# Recognition of a DUF4440 Domain by a Helical Minibinder

The target is a DUF4440 domain-containing protein from Methylophilaceae.

Target sequence: MTNSDFNAVATQLNQAWDAAFNVKDHAQVVSFYDDEATVLPAGAGQVNGKDALLTFWQGAIASGIVDHKLELIHAEADGNLAFQRGHWSAAVVNAEGQRQSFSGNVHLLYRKQADGNWKLLSHIWN

The binder is a minibinder of 65 residues.

Starting binder sequence: SLSEEETLDILRSIYDYLRRALDENGVTDPAMRDRVVEEHVEGFEDTPRRRRLFAEVRREREAAQ

Here is the predicted structure of the unmutated complex.
């Protein structure tokens, strides 16, 4: 797979991740991660492995985060690893219906699985 | 907010994790290896403070080689 081909793959992966999060399916969100995945949330400690990731993403959904969107800036692949630099955005709606929006930069590392699919090995944002 | 020492510890962890992943998956192109590390560290924090501290981590790790 060439570098330009991976931009299309990364875009599709972003859309699938967003769709799963936005329908509040934390189990499907976690299905996009490699078994050895690490997530480093803005201003928080590392989240390692799928059991911790299930708890983490369930908590993010329960805290009221909605309208998550990943936008690709740049992606490259080399052999069995690939990365994306992107922009994320989301919102929180409080109990009074007031919406506050958030955004930042996101960096993703993917590892190719034996079946040819790409899974998130590292997910860091600010 | 995190102290400088807490930030250095996280940056060391990120650096070592990414270098191991690159090695284990056969990525040898120096440019690709550098982009993965630098851009991922940017994801942690994209500030002059982070850039300064990460340069320190690189010096430590490269000197140990």

The site on the target is mostly strand. Leu40, Leu81, Phe83, Leu109, Leu121, Ile124 and Trp125 offer hydrophobic surface, while Thr38, His107 and Ser122 add polar groups. Glu36, Glu76 and Asp78 carry negative charge, and Arg85 and Arg111 positive charge. The starting binder meets this surface with two helices and the loop between them. Its Ile14, Leu22 and Val27 supply nonpolar contacts, and its Arg35 forms a salt bridge with the target's Glu76.

Structures and binding outcomes alike are computed, not measured. Each step mutates the parent sequence, meaning the best design so far.

## Step 1: Y17N, M32I, V36L and H40Y

In the first helix, Tyr17 packs on the target's Thr38 and Ser122, and its side chain hydrogen-bonds to the backbone of Leu121. In the second, Met32 packs on Asp78 and Phe83, Val36 on Phe83 and Leu109, and His40 on His107, Leu108, Leu109 and Ile124, with a hydrogen bond to Ser122.

The short version for Y17N, M32I, V36L and H40Y: predicted worse binding. The parent sequence stays. The model gives no reliable placement for the new side chains, so the loss cannot be assigned to any one of them.

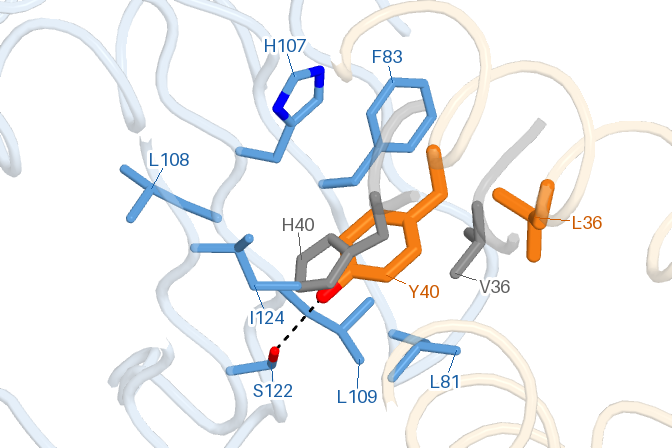
In this close-up of H40Y and V36L, the old side chains are gray, the new ones orange, and target residues including Phe83, His107 and Ile124 blue. In every panel, a dashed line is a polar contact in that particular model; the description keeps to bonds found in a majority of the models.

## Step 2: E39D

Glu39, in the second helix, packs on the target's Phe83, and its backbone hydrogen-bonds to His107.

The E39D variant is predicted to engage the target about as strongly as the parent sequence does, which is retained. Asp39 keeps the backbone hydrogen bond and now packs on His107. Both residues are acidic and differ by a single methylene, which probably explains the small effect.

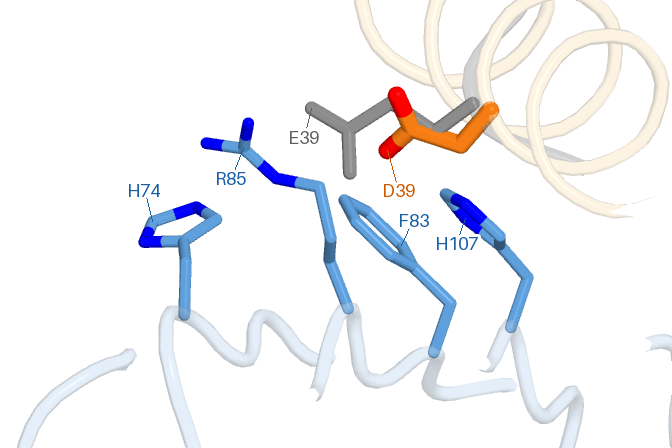
Close-up of E39D near the target's His74, Phe83, Arg85 and His107.

## Step 3: G43I

Gly43 lies near the end of the second helix. Having no side chain, it makes only marginal contact with the target's His107, Ile124, Trp125 and Asn126.

Predicted standing of G43I against the parent sequence: it outperforms it by a wide margin, and becomes the new parent. Ile43 packs on Asn105, Val106, Ile124, Trp125 and Asn126, and its backbone hydrogen-bonds to Asn126. The likely reason is hydrophobic surface placed where there was almost none.

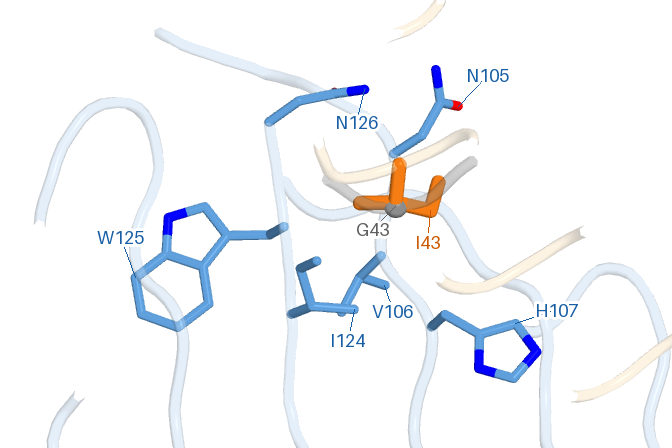
Close-up of G43I beside the target's Asn105, Val106, Ile124, Trp125 and Asn126.

## Step 4: S13D, E24Q, N25D and R35K

Three of these positions are in the first helix. Ser13 hydrogen-bonds to the target's Gln46, Glu24 sits close to the like-charged Glu36, and Asn25 packs on Asn80, Leu81 and Arg111. In the second helix, Arg35 holds its salt bridge with Glu76.

Against the target, the S13D, E24Q, N25D and R35K variant is predicted to perform on par with the parent sequence, which remains in place. Asp13 loses the hydrogen bond to Gln46, whereas Gln24 gains one to Arg111 and Asp25 a salt bridge with the same arginine. Lys35 preserves the bridge to Glu76. Gains and losses may offset each other, but the separate effects are unknown.

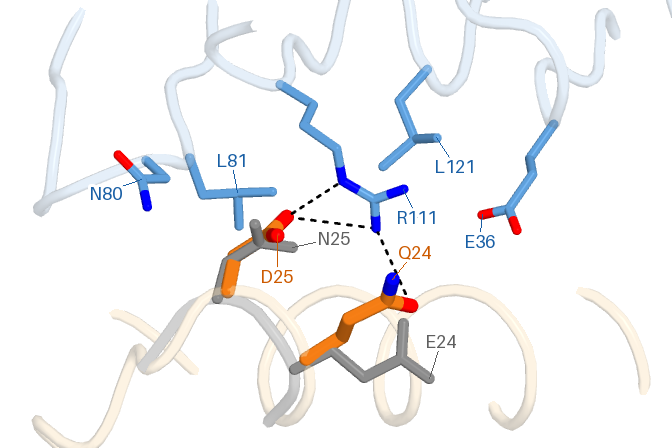
Close-up of N25D and E24Q near the target's Glu36, Asn80, Leu81 and Arg111.

## Step 5: L18F

Leu18, in the first helix, only grazes the target's Leu109.

When L18F is modeled, the complex with the target is predicted to be stabilized, and the variant becomes the parent sequence. Phe18 packs on His107 and Leu109, and the binder's Asn25, Thr28 and Asp29 gain backbone hydrogen bonds to the target. Tyr17 gives up its packing on Thr38 and Leu121. The larger aromatic side chain probably helps by covering more nonpolar surface.

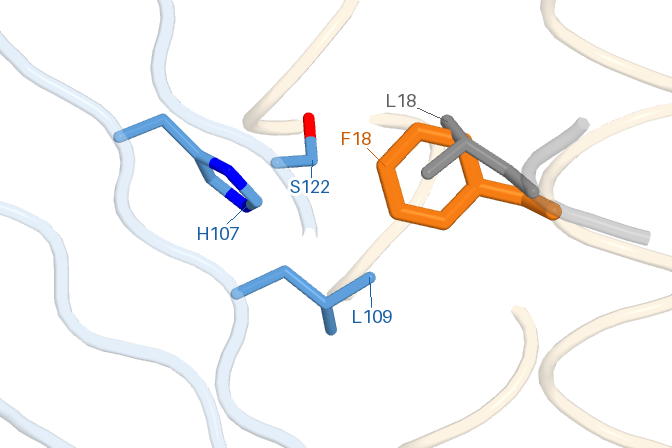
Close-up of L18F with the target's His107, Leu109 and Ser122.

## Step 6: E45L

Glu45 lies just past the second helix, with no lasting contact to the target.

As for E45L, the binder ends up binding far worse, according to the prediction, and the parent sequence is kept. The position of Leu45 is not reliably modeled. Since Glu45 touches nothing on the target, the contacts do not explain the size of the loss.

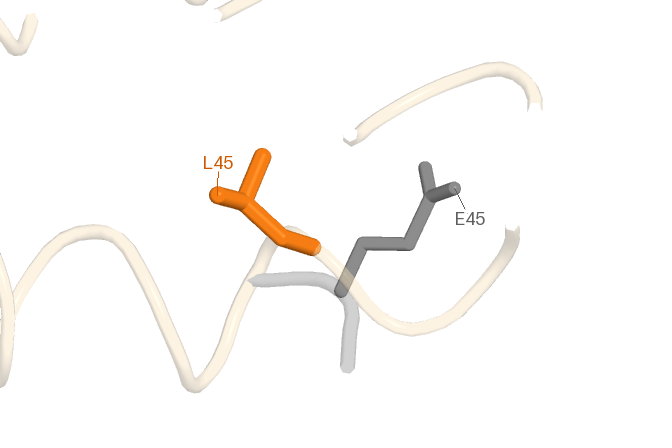
Close-up of E45L, where no target residue is close enough to be drawn.

## Step 7: R19M

Arg19 is in the first helix and has no steady contact with the target.

The short version for R19M: predicted binding is much worse, so the parent sequence stands. Met19 does not touch the target either. Elsewhere, the binder's Asn25 loses its packing and backbone hydrogen bond with Asn80, and Thr28 its backbone hydrogen bond to Asp78. These losses accompany the result, but how a mutation at position 19 would cause them is unclear.

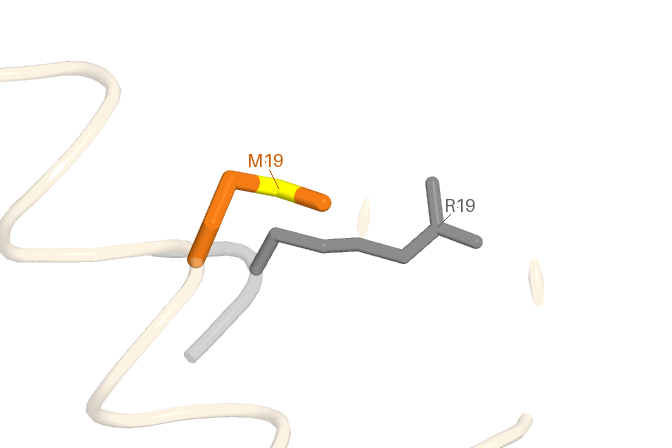
Close-up of R19M, where no target residue is close enough to be drawn.

## Step 8: I43S

Ile43 packs on the target's Asn105, Val106, Ile124, Trp125 and Asn126, with a backbone hydrogen bond to Asn126.

The I43S variant is predicted to engage the target far less strongly than the parent sequence, which is unchanged. No dependable position emerges for Ser43. Serine is smaller and more polar than isoleucine, so lost hydrophobic contact is the likely cause.

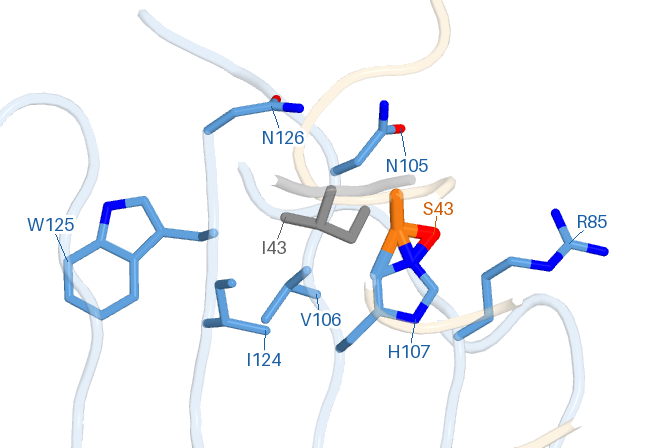
Close-up of I43S near the target's Val106, His107, Ile124, Trp125 and Asn126.

## Step 9: I43H

The same Ile43, with the same contacts, is now replaced by histidine.

Predicted standing of I43H against the parent sequence: it underperforms it by a wide margin and is not carried forward. The modeled placement of His43 is too uncertain to interpret in detail. Histidine has the size to reach the target, but its polar ring is probably a poor substitute for an aliphatic side chain here.

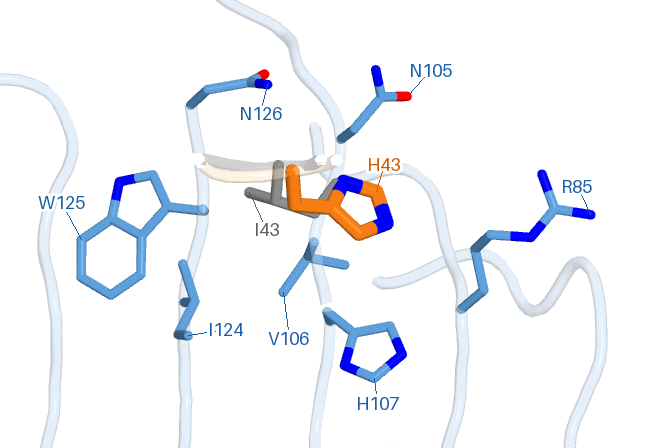
Close-up of I43H near the target's Arg85, Asn105, Val106, Ile124 and Trp125.

## Step 10: N25M

Asn25, near the end of the first helix, packs on the target's Asn80, Leu81 and Arg111 and shares a backbone-to-backbone hydrogen bond with Asn80.

Against the target, the N25M variant is predicted to perform far worse than the parent sequence, which stays. The model does not settle on a position for Met25. Methionine cannot offer the polar groups of asparagine, a plausible handicap beside Asn80 and Arg111.

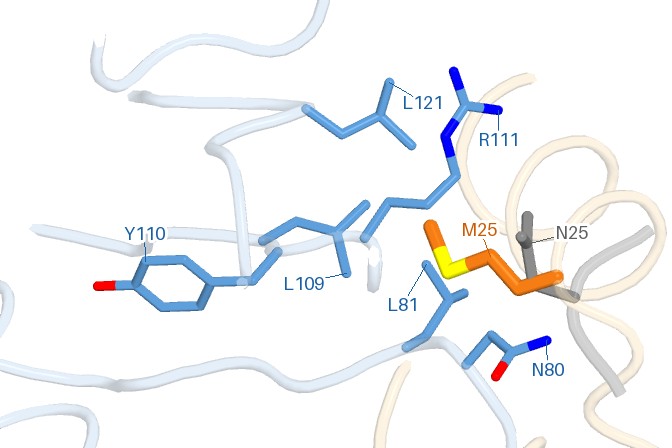
Close-up of N25M, laid onto the earlier design's pose, with the target's Asn80, Leu81 and Arg111.

## Step 11: A21G

Ala21, in the first helix, makes slight contact with the target's Leu81.

When A21G is modeled, the complex is predicted to be strongly destabilized, and the parent sequence is retained. Gly21 has no trustworthy placement. So little contact is at stake that the interface alone does not account for the loss; glycine's known tendency to loosen helices may contribute.

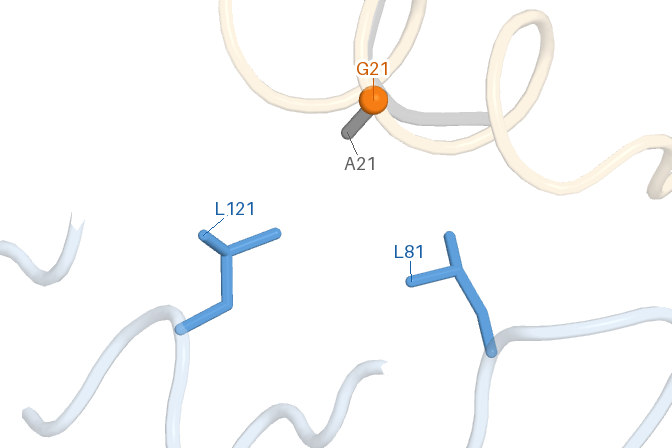
Close-up of A21G, laid onto the earlier design's pose, with the target's Leu81 and Leu121.

## Step 12: V27N, T28R, V36Y and H40Q

In the loop, Val27 packs on the target's Asp78 and Leu81, and the backbone of Thr28 hydrogen-bonds to Asp78. In the second helix, Val36 packs on Phe83 and its backbone hydrogen-bonds to His107, while His40 packs on His107 and Ile124.

As for V27N, T28R, V36Y and H40Q, the binder is predicted to end up binding far worse, and the parent sequence remains. None of the four new residues is placed with any certainty, and the combination hides which of them does the harm.

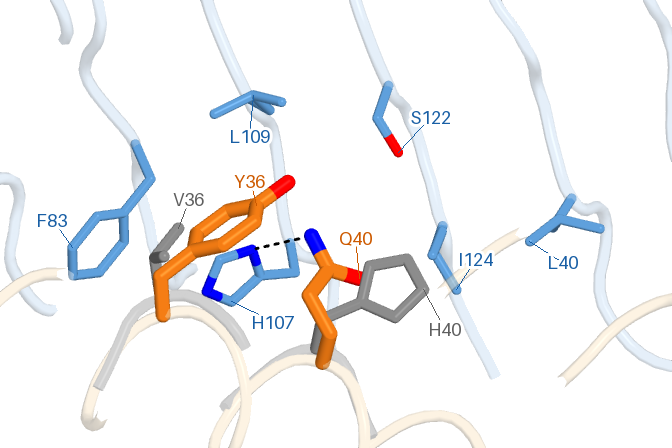
Close-up of V36Y and H40Q near the target's Leu40, Phe83, His107, Leu109 and Ile124.

## Step 13: Y17Q, V36K, E39Q and H40D

Tyr17 packs on the target's Ser122, and its side chain hydrogen-bonds to the backbone of Leu121. Val36 and His40 keep the contacts described in Step 12. Glu39 packs on Phe83 and hydrogen-bonds to His74.

The short version for Y17Q, V36K, E39Q and H40D: much worse binding is expected, and the parent sequence is kept. The new side chains cannot be located reliably. Polar or charged groups replace an aromatic and an aliphatic residue, a likely penalty as a set, though no single mutation can be blamed.

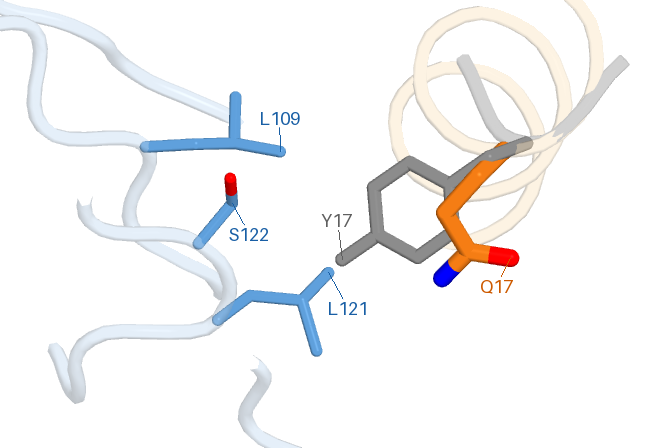
Close-up of Y17Q, laid onto the earlier design's pose, with the target's Leu109, Leu121 and Ser122.

## Step 14: G26L

Gly26, in the loop between the helices, lightly brushes the target's Asp78 and Gly79.

The G26L variant is predicted to engage the target far less strongly than the parent sequence, which stays as it is. Leu26 gains only faint contact, now including Asn80. Elsewhere, the binder's Phe18 loses its packing on His107, and Val36 its backbone hydrogen bond to the same residue. Leucine's added bulk may fit this loop poorly.

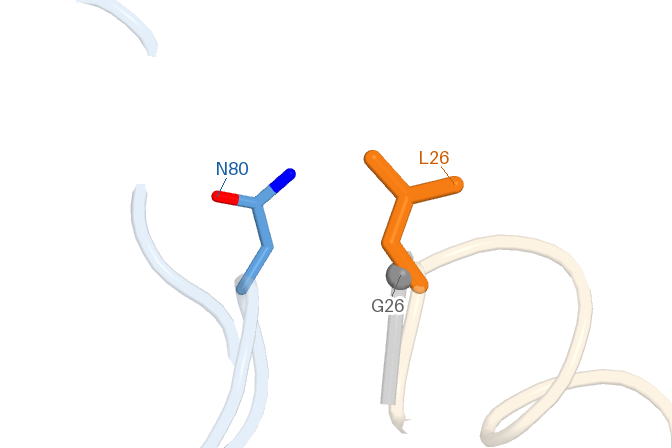
Close-up of G26L beside the target's Asn80.

## Step 15: Y17F, F18L, R19M and I43T

Tyr17 and Ile43 hold the contacts given in Steps 13 and 8. Phe18 packs on the target's His107 and Leu109, and Arg19 touches nothing steadily.

Predicted standing of Y17F, F18L, R19M and I43T against the parent sequence: it outperforms it, and becomes the new parent. Phe17 packs on Thr38, Leu121 and Ser122. Thr43 packs on Val106, His107, Ile124 and Trp125 and keeps the backbone hydrogen bond to Asn126. Leu18 retreats to slight contact with Leu109, and Met19 remains without any. The gain belongs to the set; these contacts do not divide it.

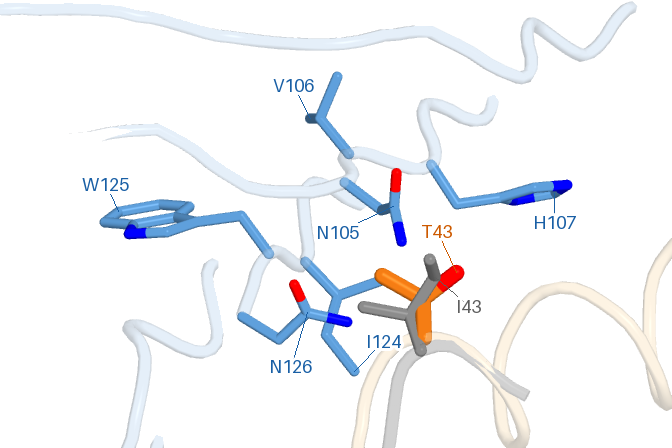
Close-up of I43T near the target's Val106, His107, Ile124, Trp125 and Asn126.

## Step 16: F44I

Phe44, at the end of the second helix, packs on the target's Leu40 and Ile124.

Against the target, the F44I variant is predicted to perform far worse than the parent sequence, which is retained. Ile44 still packs on both residues, so the listed contacts hardly explain the drop. Isoleucine is smaller and lacks the aromatic ring, which may matter here.

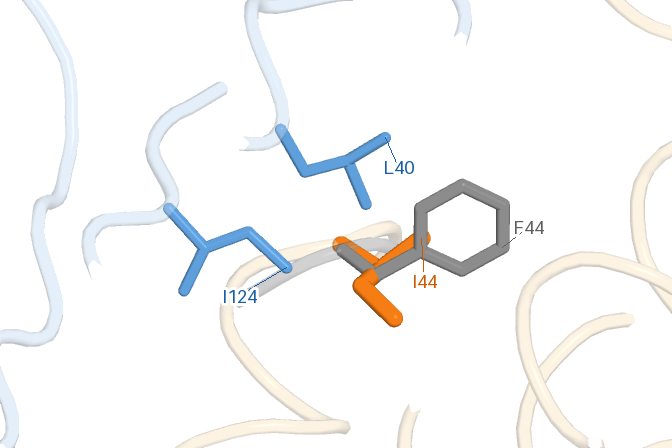
Close-up of F44I with the target's Leu40 and Ile124.

## Step 17: F17Y

Phe17 packs on the target's Thr38, Leu121 and Ser122.

When F17Y is modeled, the complex is predicted to be strongly destabilized, and the parent sequence stays. Tyr17 regains the side-chain hydrogen bond to the backbone of Leu121 but loses its packing on Ser122, while the binder's Glu39 loses its contacts with His107. The two residues differ only by a hydroxyl group, so its added polarity probably costs more here than the hydrogen bond returns.

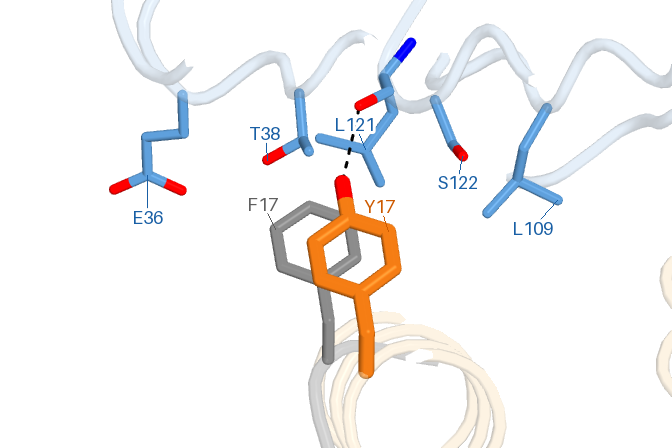
Close-up of F17Y near the target's Thr38, Leu109, Leu121 and Ser122.

## The final design and what the target wants

The best design overall is the one from Step 15. It differs from the starting binder by Y17F, R19M and G43T, and its predicted binding is far better.

Final binder sequence: SLSEEETLDILRSIYDFLMRALDENGVTDPAMRDRVVEEHVETFEDTPRRRRLFAEVRREREAAQ

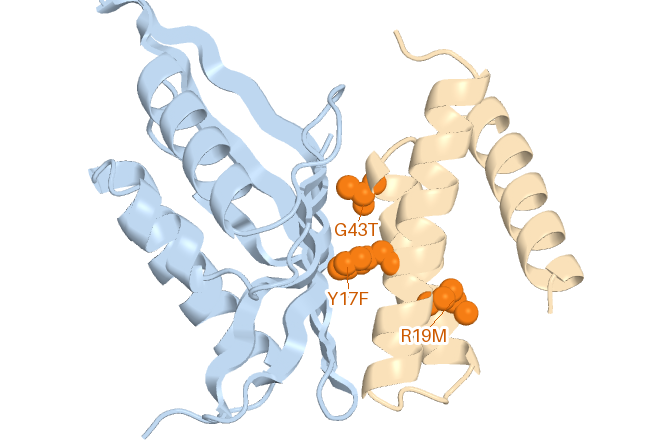
The whole final complex, with the target pale blue, the binder pale orange, and side chains that differ from the start as orange spheres.

The predictions favor a binder that fills the hydrophobic parts of this site and keeps a few well-placed polar contacts. Position 43 matters most clearly. It needs a side chain with aliphatic surface against Val106, Ile124 and Trp125: isoleucine is far better than glycine, serine or histidine, and threonine is accepted within a favorable set. At position 17, phenylalanine is preferred to tyrosine in the final design, and position 44 favors phenylalanine over isoleucine.

Around this core, Arg35 pairs with the target's Glu76, and lysine appears able to do the same. Position 39 tolerates either acidic residue. Position 25 suits asparagine, probably also aspartate, but not methionine. Val36 and His40 are best left alone, although their replacements were only ever tested in groups.

The predictions also warn against glycine at position 21, leucine at 26 and leucine at 45, even though these positions barely meet the target. Context matters as well: R19M is harmful alone yet present in the best design, and L18F helps in one background but is reversed in the set that improves on it. Neither should be taken as a general rule.